Designing a minibinder against vitamin B12 dependent methionine synthase

The target is the vitamin B12 dependent methionine synthase of Tepidanaerobacter.

Target sequence: MNIEYENVFCYLGFGGIEPNPDTIKLVDECTHEIQDISNPKYTYEIFDIKRQNKVLFLRGSNIIFSEDDILHYLKDSSKVALIAATLGIEIDRRILLYMKTQPIKGLILDACASAAIESLFSKADSEVKSIALAQDLYATFRYGPGYGKFPLHFQFEILQALDAYRKIGLSVTESFLLSPRKSLTAIMGLRQTMPLKGENRTKCMSCSAVNCQYRKDESLLE

Starting binder: MRVTAKELDEFFEIFRKAGFPPRIIARRLVDIYIAQPGFAETIERVEDPDSRRLLRIEYRLAR

The predicted pose of the binder on its target:
């Protein structure tokens, strides 16, 4: 996976200001270490939508969507892709180790790992988009637990539907936190109409929204 | 691997002196430690009551 240094700088709060040489050196060391010790994996599966009454079923799973924001997000979709990705547990362990021995490096490694899991997820996102296009379908911008009004309990249901623990070693705690921590889940609607250009993706890619530093997209329904 | 409130204060000061913005430090420390045993007794999502947008995550440190 490729780690963009500009994204790391945004995660560290530097915005358009380049950090000092010592920080840049640590970013370089941390990105190389992630490539050494991570075990990057992702999985996805595409499900047919069945609509009945005012709810949406994903065929072949136990997932039922009834929340207005999710129904609106999927209103034009005939299928849903579920996606999960992880860097593996060793990154989490190394971050904690550095917090005790080299705290500044620990903070920087955490930021580099956030950029790395986003890069890994983008690869899975692109694969889903390619599969959808082969079926004359276009993918929506991703949505999921931790974004807007998407209920957190769906973390468990998404991972269960993907069999993610067996396939990629990704699970969820009773508080709906992902384990390993450097992991992501999302859904993408697949539909015949192309998404509006620039919608939501531009907002999601911006590092200027300080309250959204760890959450790239707060408004997926626009 | 348990972290204390004193250790969190020390991390904050180290990172502040190194030039990291306080809001980023706080966010990163929570993300690093939120899943560790004994870090928080409660974790609460604070949402806008009308839009249901996530405004912030609040937590209470375990003793």
């Amino acid at each position: 996976m490729n780690i963009e240094y500009e994204n790391v700088f945004c995660y560290l709060g530097f915005g358009g200001i380049e950090p000092n040489p010592d920080t840049i050196k640590l970013v370089d060391e941390c990105t190389h270490e992630i490539q050494d010790i991570s075990n990057p994996k992702y999985t996805y599966e595409i499900f047919d939508i069945k609509r009945q009454n005012k709810v949406l079923f994903l065929r072949g799973s136990n997932i039922i969507f009834s929340e207005d924001d999710i129904l609106h997000y999927l209103k034009d979709s005939s299928k849903v892709a579920l996606i999960a990705a992880t860097l593996g547990i060793e990154i989490d362990r190394r971050i904690l180790l550095y917090m005790k021995t080299q705290p500044i490096k620990g903070l920087i490694l955490d930021a580099c790992a956030s950029a790395a899991i986003e890069s890994l997820f983008s690869k899975a996102d692109s694969e889903v988009k390619s599969i959808a296009l082969a079926q004359d379908l276009y993918a929506t911008f991703r949505y999921g637990p931790g974004y807007g009004k998407f209920p957190l309990h769906f973390q468990f249901e998404i991972l269960q539907a993907l069999d993610a623990y067996r396939k990629i070693g990704l699970s969820v705690t009773e508080s709906f936190l992902l384990s390993p921590r450097k992991s992501l889940t999302a859904i993408m609607g697949l539909r015949q109409t192309m998404p509006l250009k620039g919608e939501n993706r531009t907002k999601c890619m911006s590092c200027s929204a300080v309250n959204c530093q760890y959450r790239k997209d707060e408004s997926l329904l626009e | 691997m348990r972290v204390t409130a004193k250790e969190l204060d020390e991390f904050f000061e180290i990172f502040r002196k190194a030039g990291f913005p306080p809001r980023i430090i706080a966010r990163r420390l929570v993300d690093i430690y939120i899943a560790q045993p004994g870090f928080a007794e409660t974790i609460e999502r604070v949402e806008d009551p009308d839009s249901r947008r996530l405004l912030r995550i609040e937590y209470r440190l375990a003793r």

All structures and binding outcomes here are computed predictions, and none has been checked by experiment.

1. What does F15T/I24V, in the binder's first and second helices, do to the starting design? Result: The mutant ranks worse. Binder F15 lies against target M99, P103, I104 and L107, whereas the smaller, polar threonine reaches only I104 and L107. Valine keeps the contacts of binder I24 with target L12 and G13, although the binder shifts. Losing the aromatic ring is a plausible cause, but the swaps are not tested separately. The starting design remains the running best.

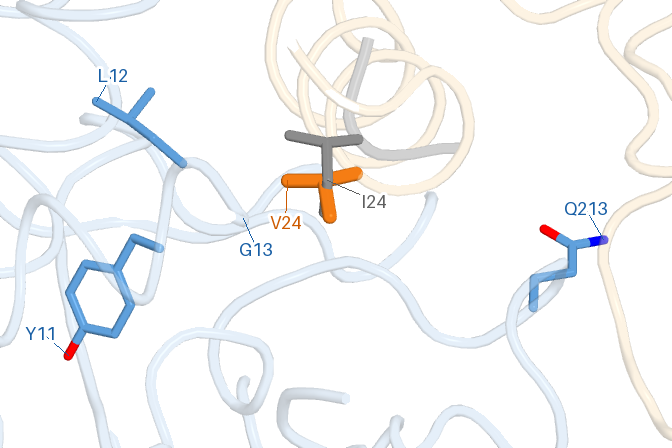
Binder swap I24V near target Y11, L12, G13 and Q213, with the old side chain in gray, the new one in orange and target residues in blue. Each close-up shows one of several predicted models, with close polar atoms joined by dashes; a bond that most other predictions lack is treated as absent in the text.

2. How does I24W, in the binder's second helix, fare? Result: Computed binding goes down. Tryptophan keeps target L12, gives up G13, reaches target Y11 and L107, and hydrogen bonds to the Y11 backbone. Meanwhile the binder moves, separating its F20 from target L12 and I108 and its P21 from G13. The bulky ring seems to win its contacts at the expense of the neighboring binder loop.

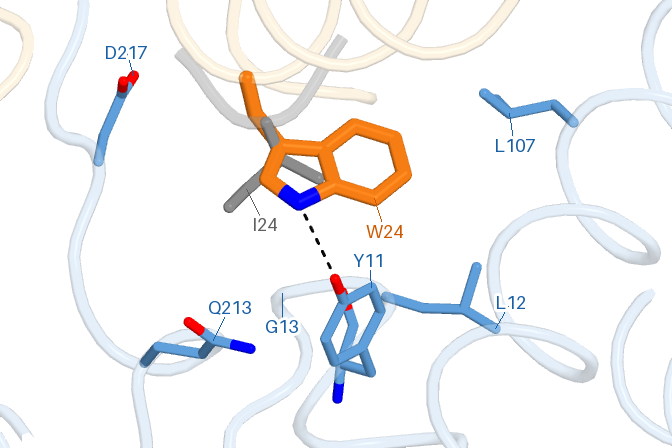
Binder swap I24W with target Y11, L12, G13 and L107.

3. What follows from R23Q/D31I, both in the binder's second helix? Result: The modelled interaction gets much weaker. Binder position 23 has no lasting contact with either side chain. Binder D31 only grazes target R181 and Y214, and its replacement makes a backbone hydrogen bond to R181. As the binder repositions, its R28 loses packing against target D110 and A111. That loss may matter, but neither swap can be blamed alone.

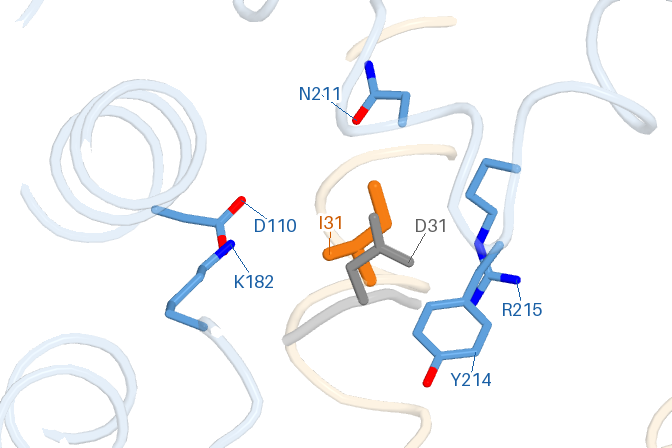
Binder swap D31I among target D110, K182, N211, Y214 and R215.

4. What is the effect of Y33E, at the end of the binder's second helix? Result: It ranks far worse. Binder Y33 rests against target L96 and M99, and with glutamate the binder can no longer be placed reliably. These nonpolar target side chains probably suit an aromatic ring much better than a charged group, which is costly to remove from water.

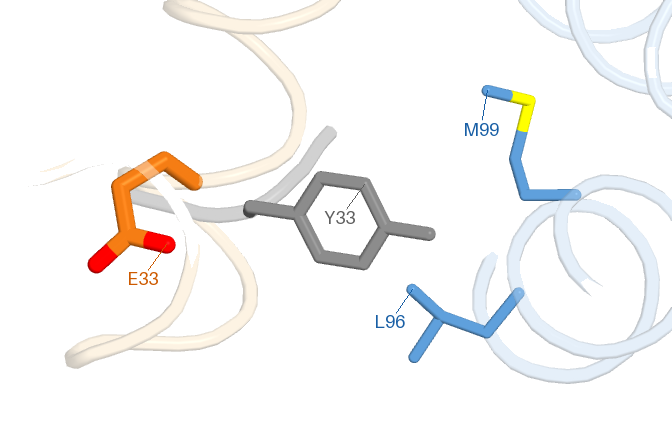
Binder swap Y33E beside target L96 and M99.

5. How does F20W, in the loop between the binder's first two helices, compare with the running best? Result: Computed binding drops sharply. Binder F20 sits among target L12, F14, I104, L107 and I108. Tryptophan loses F14 and I104, and the altered pose takes binder P21 away from target G13. Since both rings are aromatic, this hydrophobic site appears to select for size and shape too.

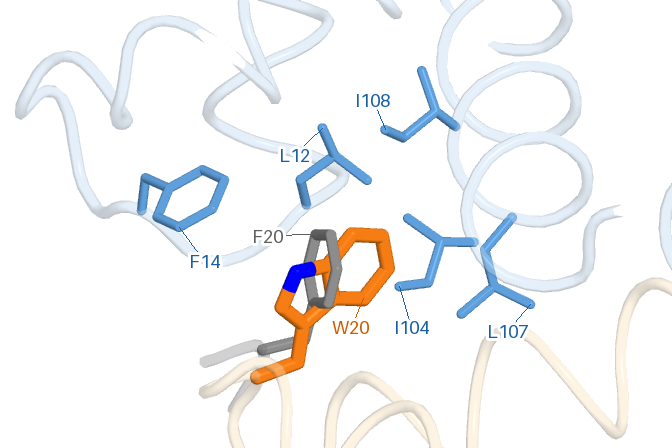
Binder swap F20W with target L12, F14, I104, L107 and I108.

6. What happens with F20R at the same binder position? Result: The mutant ranks far below the running best. No dependable bound arrangement emerges, so arginine's contacts cannot be described. The likely difficulty is that a flexible, charged side chain replaces the ring that fits the target's hydrophobic site around L12, L107 and I108.

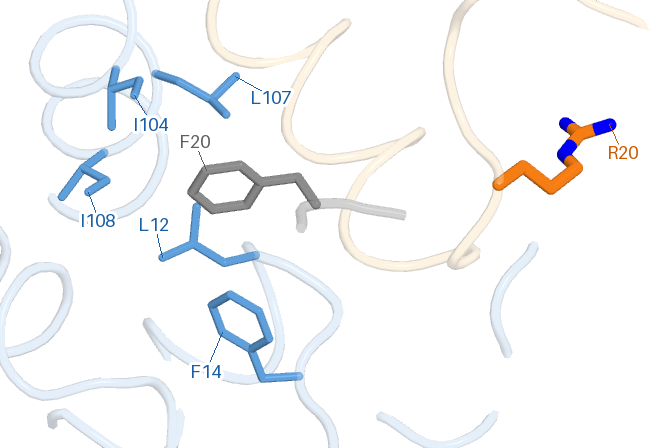
Binder swap F20R, overlaid on the earlier design's pose, with target L12, F14, I104, L107 and I108.

7. What does F20P/R45E, in that binder loop and the third helix, do? Result: The modelled interaction is far weaker, and the binder's placement becomes uncertain. Binder R45 has no stable target contact to lose, while proline removes the F20 ring and constrains the backbone. The other swaps at position 20 make proline the likelier cause, though the charge reversal may contribute.

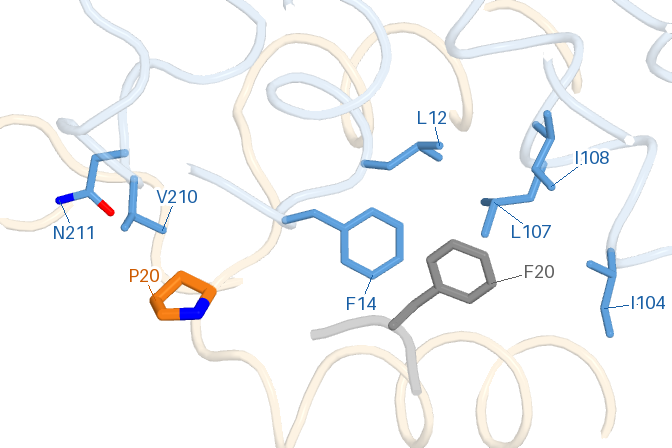
Binder swap F20P, overlaid on the earlier design's pose, near target L12, F14, I104, L107 and I108.

8. Where does P21E, also in that binder loop, rank? Result: Far worse than the running best. Binder P21 touches target G13, but glutamate finds no lasting partner. The binder shifts, its I24 leaving target L12 and its M1 leaving target L96 and K100, while its I25 meets target L107. Proline may provide both a close fit against glycine and a stiff backbone that shapes the loop.

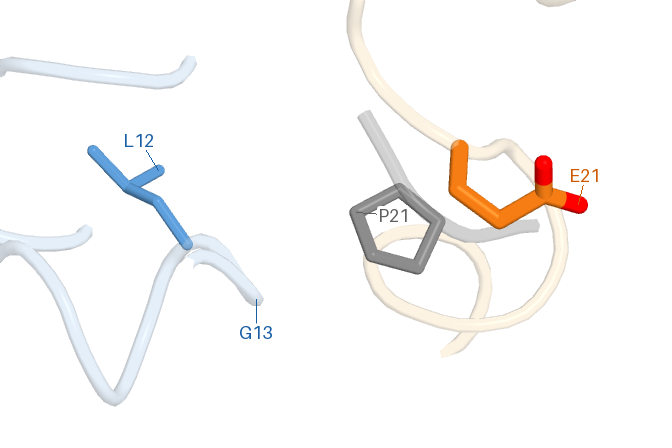
Binder swap P21E next to target L12 and G13.

9. What comes of I32Q, in the binder's second helix? Result: Computed binding falls steeply. Binder I32 nestles against target I95, M99 and D110, whereas the mutant has no trustworthy pose. Glutamine's polar amide is presumably a poor substitute for a branched hydrocarbon on this largely nonpolar surface.

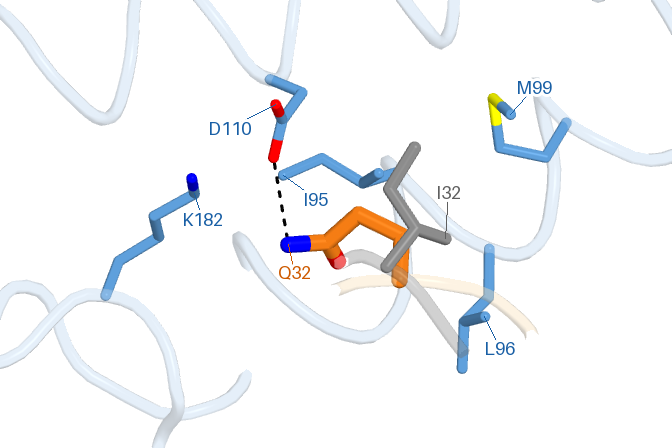
Binder swap I32Q with target I95, L96, M99, D110 and K182.

10. How does the binder respond to I24L/R28W in its second helix? Result: The modelled interaction becomes much weaker, with no reliable placement. In the running best, binder I24 touches target L12 and G13. Binder R28 forms a salt bridge with target D110, hydrogen bonds to S114 and Y214, and lies along L107 and A111. Tryptophan cannot supply that salt bridge, which may explain the loss, but leucine's share is unknown.

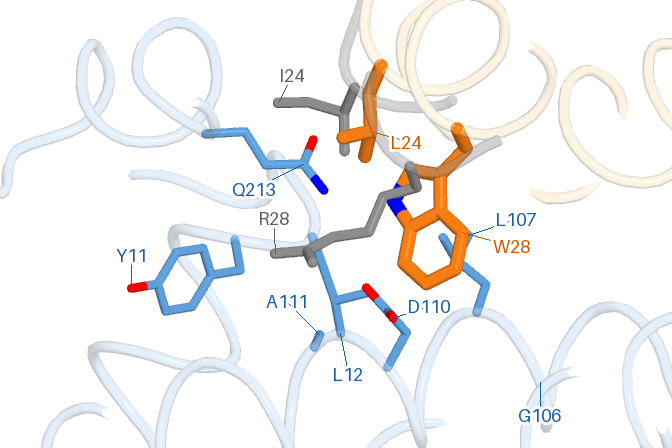
Binder swaps I24L/R28W near target Y11, L12, L107, D110 and A111.

11. What is the effect of K6E/R27L, in the binder's first and second helices? Result: Computed binding goes up sharply, and this mutant becomes the running best, with both swaps carried forward. Binder position 6 has no stable contact before or after. Binder R27 leans on target Y214, while leucine has no consistent partner in this model. The binder settles differently, its D31 gaining a salt bridge with target K182 as its M1 and Q36 leave target L96. Making the binder less positive may ease its approach to the target's basic residues. Direct contacts at the swapped positions do not explain the gain, and neither swap can take sole credit.

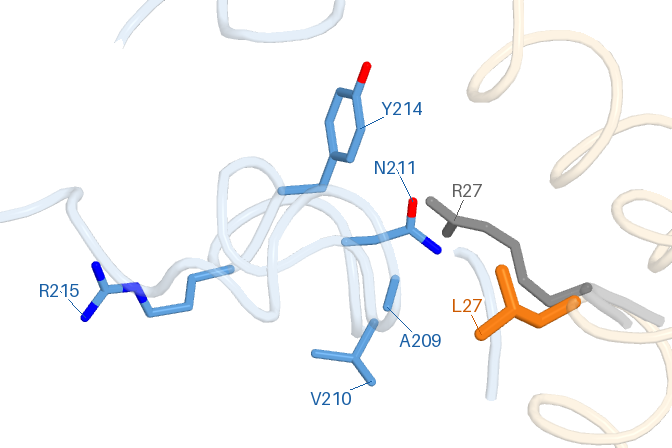
Binder swap R27L with target A209, V210, N211, Y214 and R215.

12. How does F11Y, in the binder's first helix, fare? Result: The modelled interaction gets stronger, so F11Y joins K6E/R27L in the running best. Tyrosine preserves the ring's contacts with target M99 and P103 and adds a hydrogen bond to the M99 backbone. Elsewhere, binder R63 gains a hydrogen bond to the backbone of target S175, and binder A35 leaves target R181. The hydroxyl probably helps by adding a polar interaction while the ring's packing stays intact.

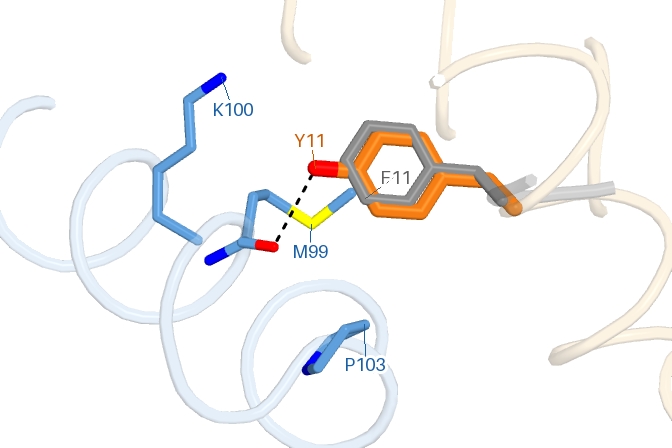
Binder swap F11Y beside target M99, K100 and P103.

13. What happens with R23Y, in the binder's second helix? Result: Computed binding is essentially unchanged, and the swap is not kept. In the running best, binder R23 lies against target Y214, whereas tyrosine only brushes target G13. A salt bridge appears between binder E58 and target R215. The changes may offset each other, or position 23 may simply contribute little.

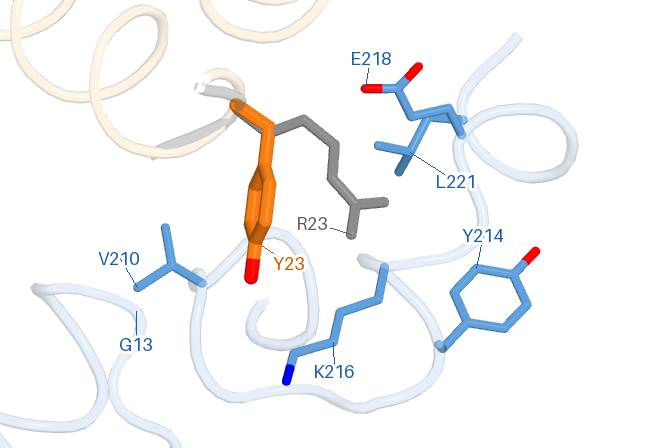
Binder swap R23Y with target G13, V210, Y214, K216, E218 and L221.

14. What does R63K, at the binder's C-terminus, do? Result: The mutant ranks far worse. Binder R63 hydrogen bonds to the backbone of target S175, but lysine makes no lasting contact. The pose changes, breaking the salt bridge from binder E7 to target K100 and the contact of binder I34 with target L177. Both side chains are positive, so arginine's reach and hydrogen bonding geometry may be what counts.

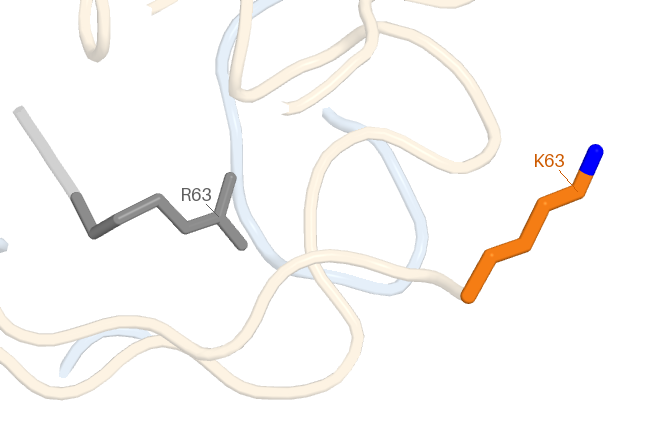
Binder swap R63K, with the old binder overlaid on the new pose and no target residue near enough to draw.

15. What follows from L29E/I57V, in the binder's second and fourth helices? Result: Computed binding goes down by a wide margin, and the bound arrangement is uncertain. Beforehand, binder L29 only skims target M99, and binder I57 touches target L221. A charge at position 29 might disturb the binder's own packing, and valine shortens the reach toward L221, but these effects cannot be separated.

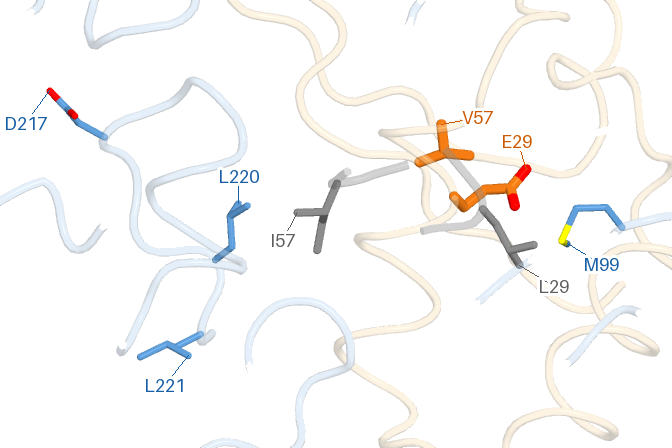
Binder swaps L29E/I57V with target M99, D217, L220 and L221.

16. How does L29I, in the binder's second helix, compare? Result: The modelled interaction gets far weaker. Leucine's marginal contact with target M99 disappears, and binder R63 loses its hydrogen bond to target S175, although binder I24 and R28 gain contact with target Y214. The local contacts hardly explain so large a drop. Leucine's shape may support the binder's fold, an inference also consistent with the mutant containing L29E.

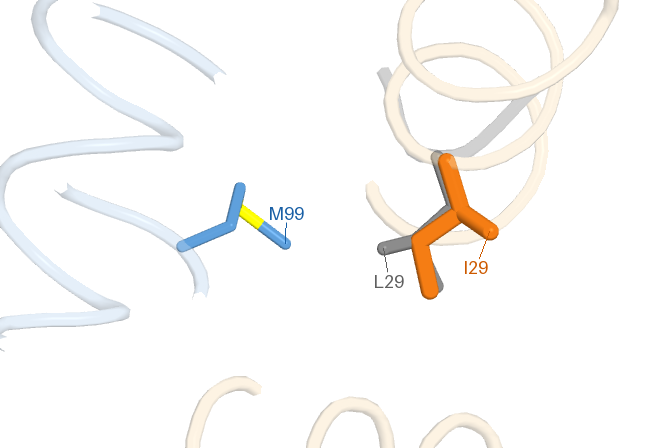
Binder swap L29I beside target M99.

17. What comes of F20L, in the loop after the binder's first helix? Result: It ranks far worse than the running best. There, binder F20 contacts target L12, F14, L107 and I108, of which leucine keeps only L107. The binder moves, parting its P21 from target G13 and its R63 from target S175. Hydrophobicity alone seems insufficient: together with tryptophan, arginine and proline, leucine points to a site that matches phenylalanine's size and flat shape.

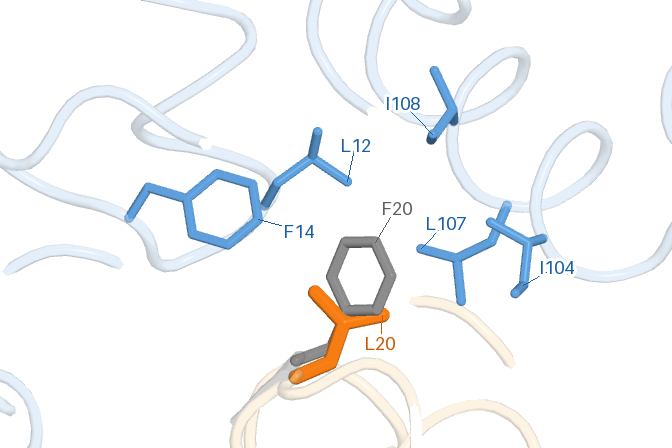
Binder swap F20L among target L12, F14, I104, L107 and I108.

The best design overall carries K6E/F11Y/R27L. It ranks far better than the start, and its interface is predicted with confidence.

Final binder: MRVTAEELDEYFEIFRKAGFPPRIIALRLVDIYIAQPGFAETIERVEDPDSRRLLRIEYRLAR

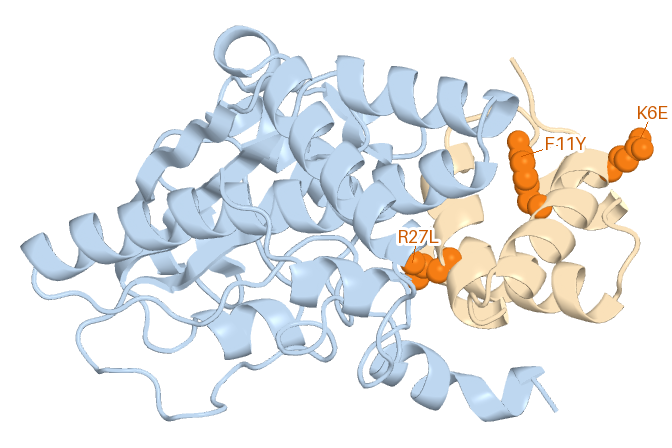
The whole final complex, with the target in pale blue, the binder in pale orange and side chains that differ from the start as orange spheres.

The predictions favor a binder that covers the target's hydrophobic surface with closely fitting side chains. That means phenylalanine at binder position 20 against target L12, F14, L107 and I108, with binder P21 and I24 beside target G13. Binder I32 and Y33 supply a branched hydrocarbon and an aromatic ring around target I95, L96 and M99. Binder F15 extends the cover over target P103 and I104, though its evidence comes from a paired swap. At binder position 11, tyrosine is favored, combining ring packing with a hydrogen bond to the target's backbone.

Around this patch, the best model pairs binder R28 with target D110, binder D31 with target K182, and binder E7 with target K100, although no single swap tests these salt bridges. The predictions also favor arginine at binder position 63 for the backbone of target S175, leucine at binder position 29, and binder E6 and L27 taken together. Binder position 23 accepts either arginine or tyrosine.

They disfavor polar or charged replacements in the hydrophobic patch, a bulky ring at binder position 24, and every tested substitute for binder F20. Avoid assuming that a similar side chain is safe, since F20W, L29I and R63K each sharply lower computed binding.